Researcher: The target is a TfoX N-terminal domain-containing protein from Micrococcales: MTEPDPAELFEDVVEALTAQGARSGRMMGRPMLSIGGRMLACLDDGVLGVRLGAGSAEHTAALALPDSALFSPGRSRRQFRDWVALAPTAGEHWVPYAEAALRRLTA

The starting antibody Fv, numbered sequentially along each chain, is: VH: QVQLLESGAVLARPGTSVKISCKASGFDITDYQMHWVKQRPGQGLEWIGGNLLEIDMKMYDPKFQGRVTITADTSTSTVFMELSSLRSEDTAVYYCARAYGSFILYWGQGTLVTVSS VL: DIQMTQSPSSLSASVGDRVTITCKASQDIKNQLSWYQQKPEKAPKSLIYYGDELYDGVPSRFSGSGSGTDYTLTISSLQPEDFATYYCLQGQSAPQTFGGGTKVEIK

A model of the two together, with the target as the first chain:
């Protein structure tokens, strides 16, 4: 079975979310998605960080996925309670959870 | 209304450090990227680095890495840039800025740092 | 690092002239390009982002065009307040890099 390519998975997220009003771009060189100037997702070291909000049903469900964790980007290793890291092995979940993050920031 | 107010001009000696503050109003500094830009007298603009507090992400231009530290105090809505081991070529105006993605939208008024022996 | 070559370095023009300033990137920057105006002793002002989109409040005489490596700022009818130095900035990769600037002077 071919390993999912995180960059290709992220392109699917970009296509789906830009169709819904998000803007794609770069944040200090990292691919990211935003709405109204606020970041909702980014690709970091092959994982998708999504801003789901601690306490939401989507946050709880995303953390239950295999290989998911609180997002710990770059060299900080600090975990951010509102953000979940989704692995490429959960690639089918990347678009739905990015859409949930978009809904949360536009609600 | 978005505003960025930087701290006042600094006269410093070589080898010392300076810490510039950038007080933000009109937005939550945890939600937006904050950048720093250098401009030497009579010269062009030079990107120093930026941060996004929301995920504790920082990036510095390699020529400044090791001497530049960006920090923040969210209780006062203030971002700081500290530049250490000052040299004469660090004499410049330093701008803080709020970005949208990689694009700068709002600029502080600039802080003049003068490094003299 | 992506190098930004901005030309001309200076130009002289009269009120009413059409002014064209170019920036050329050393590699594809995928419309991650912005334009800034700076007057002496003042902070820069943001003009254009995403290569061709004007910020709110920027007069319609300013326009951006280009793609890939070649980008252009145009002032269709130069006004007295437009005499300034203009900079491009690429945001495709970190470190982000400015062009060297174009000084527009009164003839």
């Amino acid at each position: 079975m071919t390993e999912p390519d995180p960059a290709e998975l992220f392109e699917d997220v970009v296509e789906a979310l830009t169709a819904q009003g998000a803007r794609s771009g770069r944040m200090m060189g990292r691919p990211m998605l935003s709405i109204g100037g606020r970041m909702l997702a980014c690709l970091d070291d092959g994982v998708l960080g999504v801003r789901l909000g601690a306490g939401s049903a989507e946050h709880t469900a995303a953390l239950a996925l295999p290989d998911s964790a609180l997002f710990s980007p770059g060299r900080s290793r600090r975990q951010f309670r509102d953000w979940v890291a989704l692995a490429p092995t959960a690639g089918e979940h990347w678009v739905p959870y990015a859409e949930a993050a978009l809904r949360r920031l536009t609600a | 209304q978005v505003q960025l107010l930087e701290s006042g001009a600094v006269l410093a000696r070589p080898g010392t450090s300076v810490k510039i503050s950038c007080k933000a109003s009109g937005f939550d500094i945890t939600d937006y990227q904050m950048h720093w830009v250098k401009q030497r007298p009579g010269q062009g603009l030079e990107w120093i680095g930026g941060n996004l507090l929301e995920i504790d992400m920082k990036m510095y231009d390699p020529k400044f890495q090791g001497r530049v530290t960006i920090t923040a105090d969210t209780s006062t809505s203030t971002v700081f840039m500290e530049l250490s081991s000052l040299r004469s070529e660090d004499t410049a105006v330093y701008y803080c800025a709020r970005a949208y993605g990689s694009f700068i939208l709002y600029w502080g008024q600039g802080t003049l740092v003068t490094v003299s022996s | 690092d992506i190098q930004m070559t901005q030309s001309p370095s200076s130009l002289s023009a009269s009120v009413g002239d059409r002014v064209t300033i170019t920036c050329k990137a050393s590699q594809d920057i995928k419309n991650q390009l912005s334009w800034y105006q700076q007057k002496p002793e003042k902070a820069p002002k943001s003009l254009i982002y995403y290569g061709d989109e004007l910020y709110d409040g920027v007069p319609s005489r300013f326009s951006g065009s280009g793609s890939g490596t070649d980008y252009t700022l145009t002032i269709s009818s130069l006004q007295p307040e437009d005499f300034a130095t203009y900079y491009c900035l690429q945001g495709q990769s970190a470190p982000q890099t400015f062009g060297g600037g174009t000084k527009v002077e009164i003839k």

Modeller: Every structure and outcome here is a computed prediction, with no binding measurements behind it.

Researcher: VH Met57, in CDR-H2, rests against target Met27, Met28, Arg30 and Pro73. Is methionine 57 to phenylalanine a gain or a loss for binding?

Modeller: Neither, by prediction, so the starting design remains the incumbent. The ring loses Pro73 but keeps the rest, while VH Gln33 and Trp47 reach target Met28 and VH Ile55 reaches target Met27. These changes may cancel out.

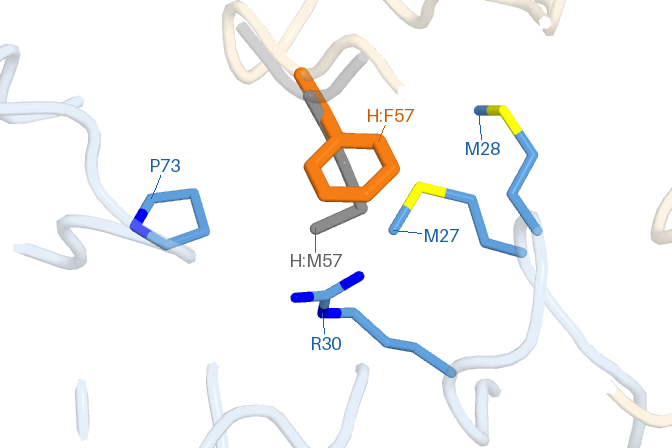
VH methionine 57 (gray) to phenylalanine (orange), with target Met27, Met28, Arg30 and Pro73 (blue). Throughout, dashed lines are the polar contacts of just the one model drawn; the text goes by what most predictions agree on, which may be fewer bonds.

Researcher: VH Glu54 forms a salt bridge with target Arg51, and both touches and hydrogen-bonds to target Trp83. Does glutamate 54 to methionine count as stronger, weaker or unchanged?

Modeller: Stronger, as modelled, and it becomes the incumbent. Methionine lies against Arg51 and Trp83. VH Gln33, Ile55 and Tyr100 gain target Met28, Met27 and Gly36 respectively, though VH Ser102 and VL Tyr50 lose hydrogen bonds to the target backbone. A flexible nonpolar chain may suit the indole and arginine's stem better than a charge that must shed water.

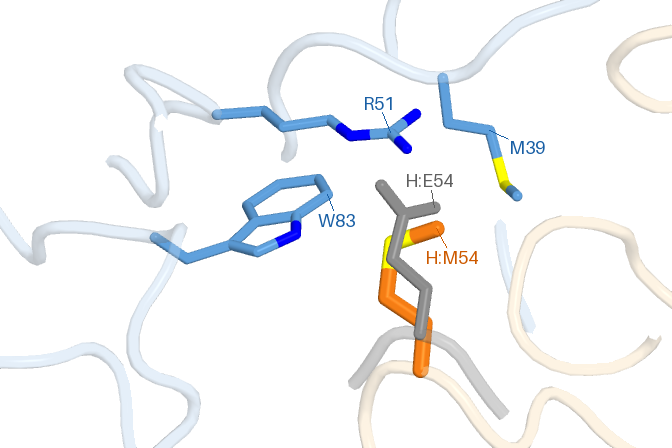
VH glutamate 54 to methionine, with target Met39, Arg51 and Trp83.

Researcher: VH Tyr32, in CDR-H1, only grazes target Gly37 and Arg38. Would tyrosine 32 to arginine improve the binder?

Modeller: Probably not; the prediction is worse. Arginine makes equally little contact. Hydrogen bonds shift elsewhere: VH Tyr100 gains one to target Ser34, for instance, while VH Gly101 loses its backbone bond to target Gly37. Positive charge near Arg38 may be unwelcome.

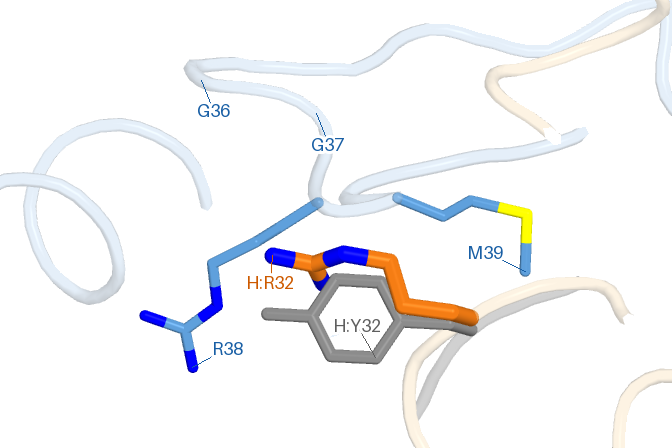
VH tyrosine 32 to arginine, with target Gly37 and Arg38.

Researcher: VH Tyr100, in CDR-H3, lies over target Gly36 and Gly37. Does tyrosine 100 to phenylalanine tighten the hold?

Modeller: Seemingly not; the predicted grip loosens greatly. No reliable pose emerges. Only the hydroxyl is removed, which suggests that it matters, though the incumbent's contacts don't show why.

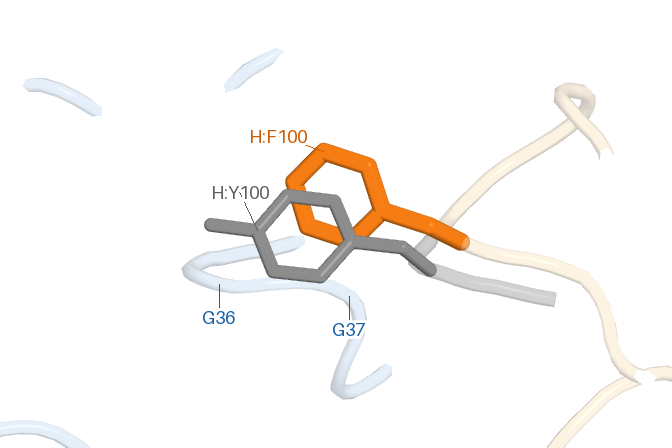
VH tyrosine 100 to phenylalanine, with target Gly36 and Gly37.

Researcher: VH Asn51 just brushes target Met28. Where does asparagine 51 to aspartate land relative to the incumbent?

Modeller: Far below it in the predictions, with no trustworthy placement on the target. A charge here might disturb CDR-H2, which supplies much of the nonpolar contact.

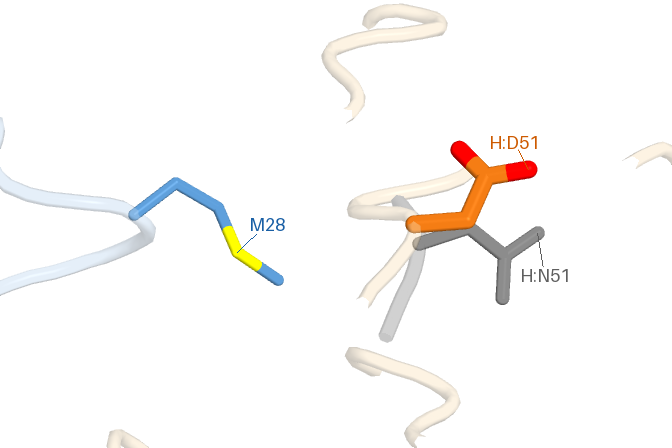
VH asparagine 51 to aspartate, with target Met28.

Researcher: Back at VH Tyr100, over target Gly36 and Gly37, how does binding compare after tyrosine 100 to serine?

Modeller: It is expected to be much worse than the incumbent's, and the pose is uncertain. Serine has a hydroxyl but no ring, and phenylalanine the reverse, so the site probably needs both.

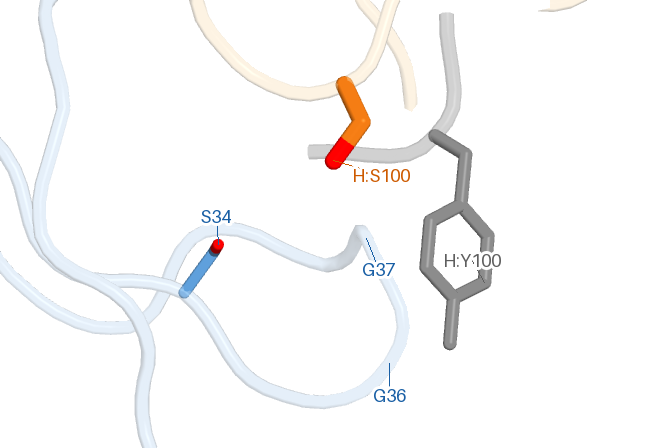
VH tyrosine 100 to serine, with target Ser34, Gly36 and Gly37.

Researcher: VH Gly50 makes only faint contact with target Met28. Is glycine 50 to proline a gain or a loss?

Modeller: A large predicted loss. The complex has no dependable arrangement. Proline restricts the backbone and removes its amide hydrogen, which could distort the strand leading into CDR-H2.

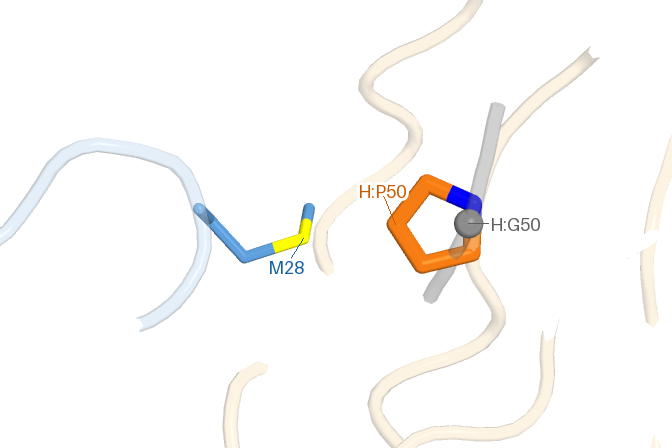
VH glycine 50 to proline, with target Met28.

Researcher: VH Met54 leans on target Arg51 and Trp83. Is the methionine 54 to glutamine mutant stronger, weaker or unchanged?

Modeller: Weaker, as computed. Glutamine keeps Trp83 but lets go of Arg51, and among other shifts VH Gly101 loses its bond to target Gly37. Glutamine has similar reach, so its polar tip is the likely drawback, consistent with glutamate's showing.

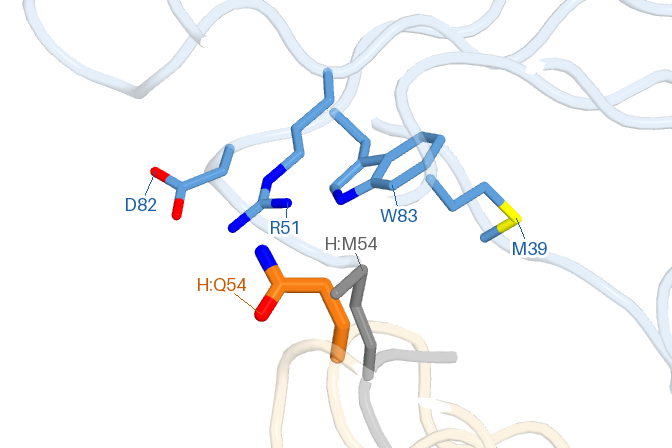
VH methionine 54 to glutamine, with target Met39, Arg51 and Trp83.

Researcher: VH Tyr32 sits at the fringe of target Gly37 and Arg38. Would tyrosine 32 to aspartate make a better binder?

Modeller: Probably not; it is modelled as worse. Aspartate skims only Gly37, and the bond from VH Gly101 to that residue again disappears. Since either charge hurts, losing the ring, which may support the neighboring loops, is a likelier cause than repulsion.

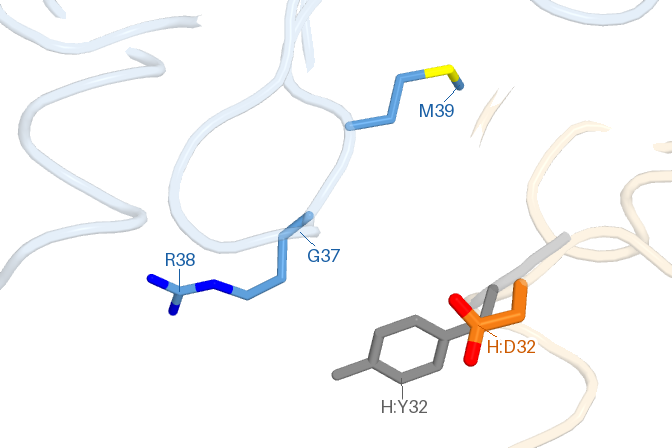
VH tyrosine 32 to aspartate, with target Gly37, Arg38 and Met39.

Researcher: At VH Met54, against target Arg51 and Trp83, does methionine 54 to isoleucine give a tighter grip?

Modeller: Seemingly not; the computed grip is far looser. With no credible pose, I can only infer that being nonpolar is insufficient: isoleucine is shorter and branches near the backbone, so it may not fit where methionine does.

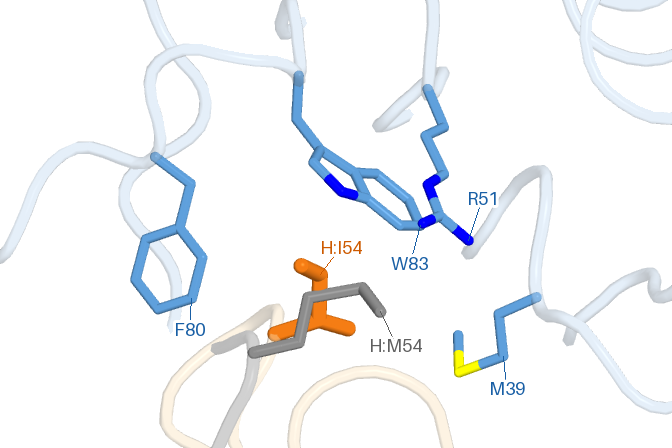
VH methionine 54 to isoleucine, with target Arg51, Phe80 and Trp83.

Researcher: VH Ser102 sits against target Gly25. Where does serine 102 to glycine fall relative to the incumbent?

Modeller: Below it, by prediction. The mutant's placement is doubtful. Glycine removes the side chain and may leave CDR-H3 too mobile to settle along the target strand.

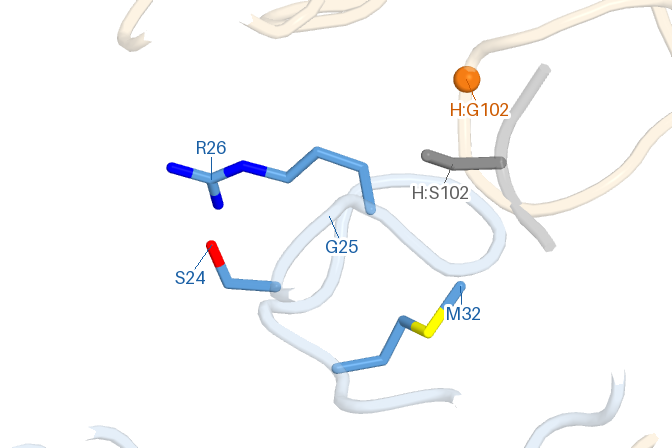
VH serine 102 to glycine, overlaid on the earlier design's pose, with target Ser24, Gly25, Arg26 and Met32.

Researcher: VH Asp31 forms a salt bridge with target Arg51. After aspartate 31 to glutamine, how does the binder compare?

Modeller: It is predicted to bind far worse than the incumbent. No convincing complex forms. Neutral glutamine cannot make that salt bridge, which may matter especially now that VH position 54 is uncharged.

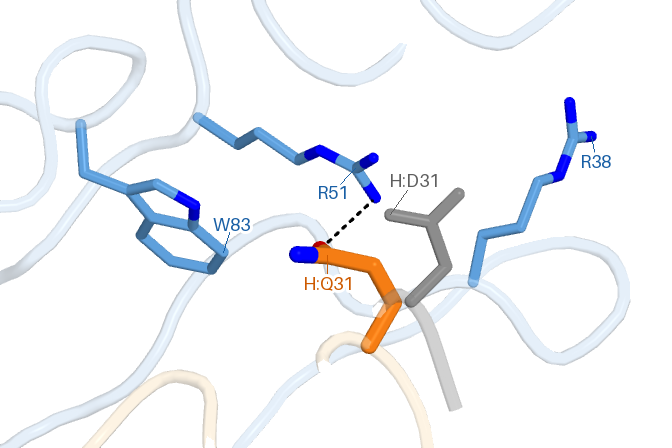
VH aspartate 31 to glutamine, with target Arg38, Arg51 and Trp83.

Researcher: VH Gly101 shares a backbone hydrogen bond with target Gly37. Is glycine 101 to histidine a gain or a loss?

Modeller: A large predicted gain, and this mutant, which retains VH Met54, becomes the incumbent. Histidine nestles against target Ser24, Gly25 and Met32, hydrogen-bonding to Ser34 and the Gly25 backbone. VH Ser102 and VL Gln32 also gain bonds to the backbone of target Arg26, though some packing goes, including VH Ile55 on target Pro73. The imidazole probably fills unused space while satisfying polar groups, anchoring the loop to the target's strands.

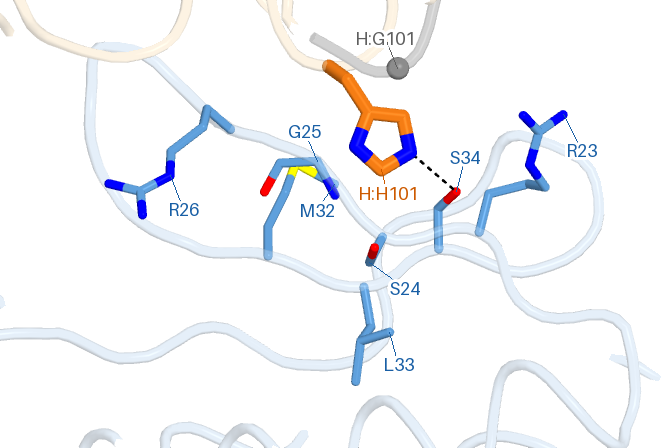
VH glycine 101 to histidine, with the earlier binder overlaid on the mutant's pose beside target Ser24, Gly25, Arg26, Met32 and Ser34.

Researcher: VH Tyr32 now grazes only target Gly37. Would tyrosine 32 to phenylalanine help?

Modeller: Probably not; predicted binding looks unchanged, so tyrosine stays. Phenylalanine makes the same light contact. Alongside the charged replacements, this suggests that the ring matters here and the hydroxyl is dispensable.

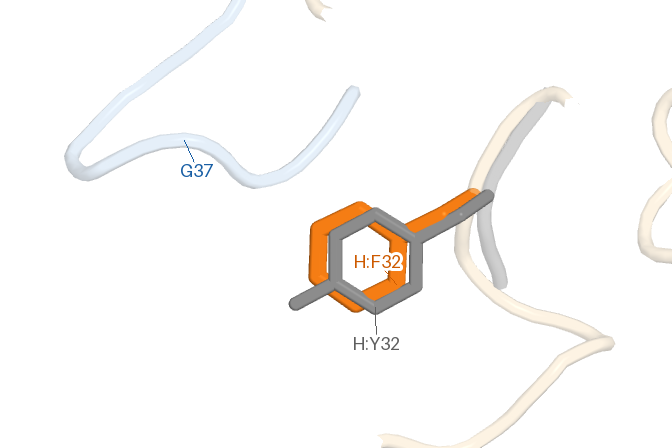
VH tyrosine 32 to phenylalanine, with target Gly37.

Researcher: VH Ile55 is tucked against target Met27, Phe71 and Trp83. Does the isoleucine 55 to phenylalanine mutant hold on more tightly?

Modeller: Seemingly not; its modelled grip loosens. The ring adds target Pro73 and Phe80, and VH Gln33 gains hydrogen bonds to the target backbone. However, VH Met54, Asp56 and Ser102 lose their packing against target Arg51, Phe80 and Arg26 respectively. The extra bulk may win contacts at its neighbors' expense.

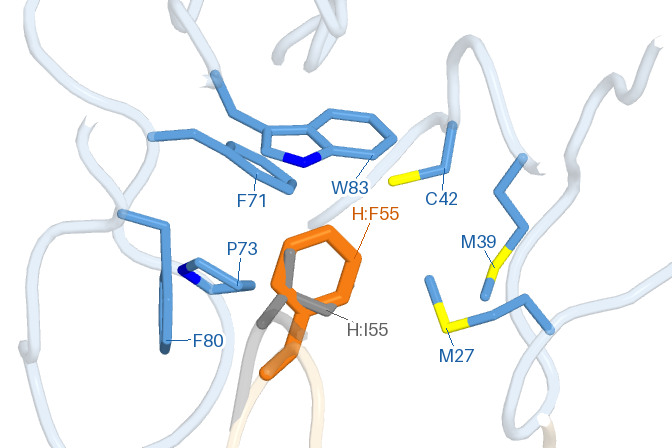
VH isoleucine 55 to phenylalanine, with target Met27, Phe71, Pro73, Phe80 and Trp83.

Researcher: Which design is best overall?

Modeller: The one combining VH glutamate 54 to methionine and VH glycine 101 to histidine, predicted to bind far better than the start: VH: QVQLLESGAVLARPGTSVKISCKASGFDITDYQMHWVKQRPGQGLEWIGGNLLMIDMKMYDPKFQGRVTITADTSTSTVFMELSSLRSEDTAVYYCARAYHSFILYWGQGTLVTVSS VL: DIQMTQSPSSLSASVGDRVTITCKASQDIKNQLSWYQQKPEKAPKSLIYYGDELYDGVPSRFSGSGSGTDYTLTISSLQPEDFATYYCLQGQSAPQTFGGGTKVEIK

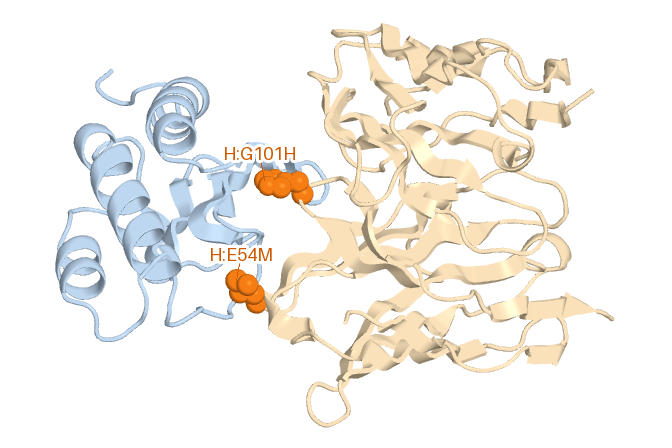
The final complex, with the target pale blue, the binder pale orange, and VH Met54 and His101 as orange spheres.

Researcher: What does this target want from a binder?

Modeller: The predictions favor nonpolar CDR-H2 side chains against the target's methionines and aromatics: a long, unbranched methionine at VH 54, isoleucine over phenylalanine at VH 55, and methionine or phenylalanine at VH 57. In CDR-H3 they favor VH His101 for packing and hydrogen bonding together, flanked by Tyr100 with both ring and hydroxyl, and by Ser102. VL Gln32 engages target Arg26, and VL Tyr50 and Glu53 meet target Arg23, though no mutation tests them.

They also favor keeping aspartate at VH 31 and an aromatic ring at VH 32. They argue against proline at VH 50, aspartate at VH 51, polar or branched replacements at VH 54, and glycine at VH 102.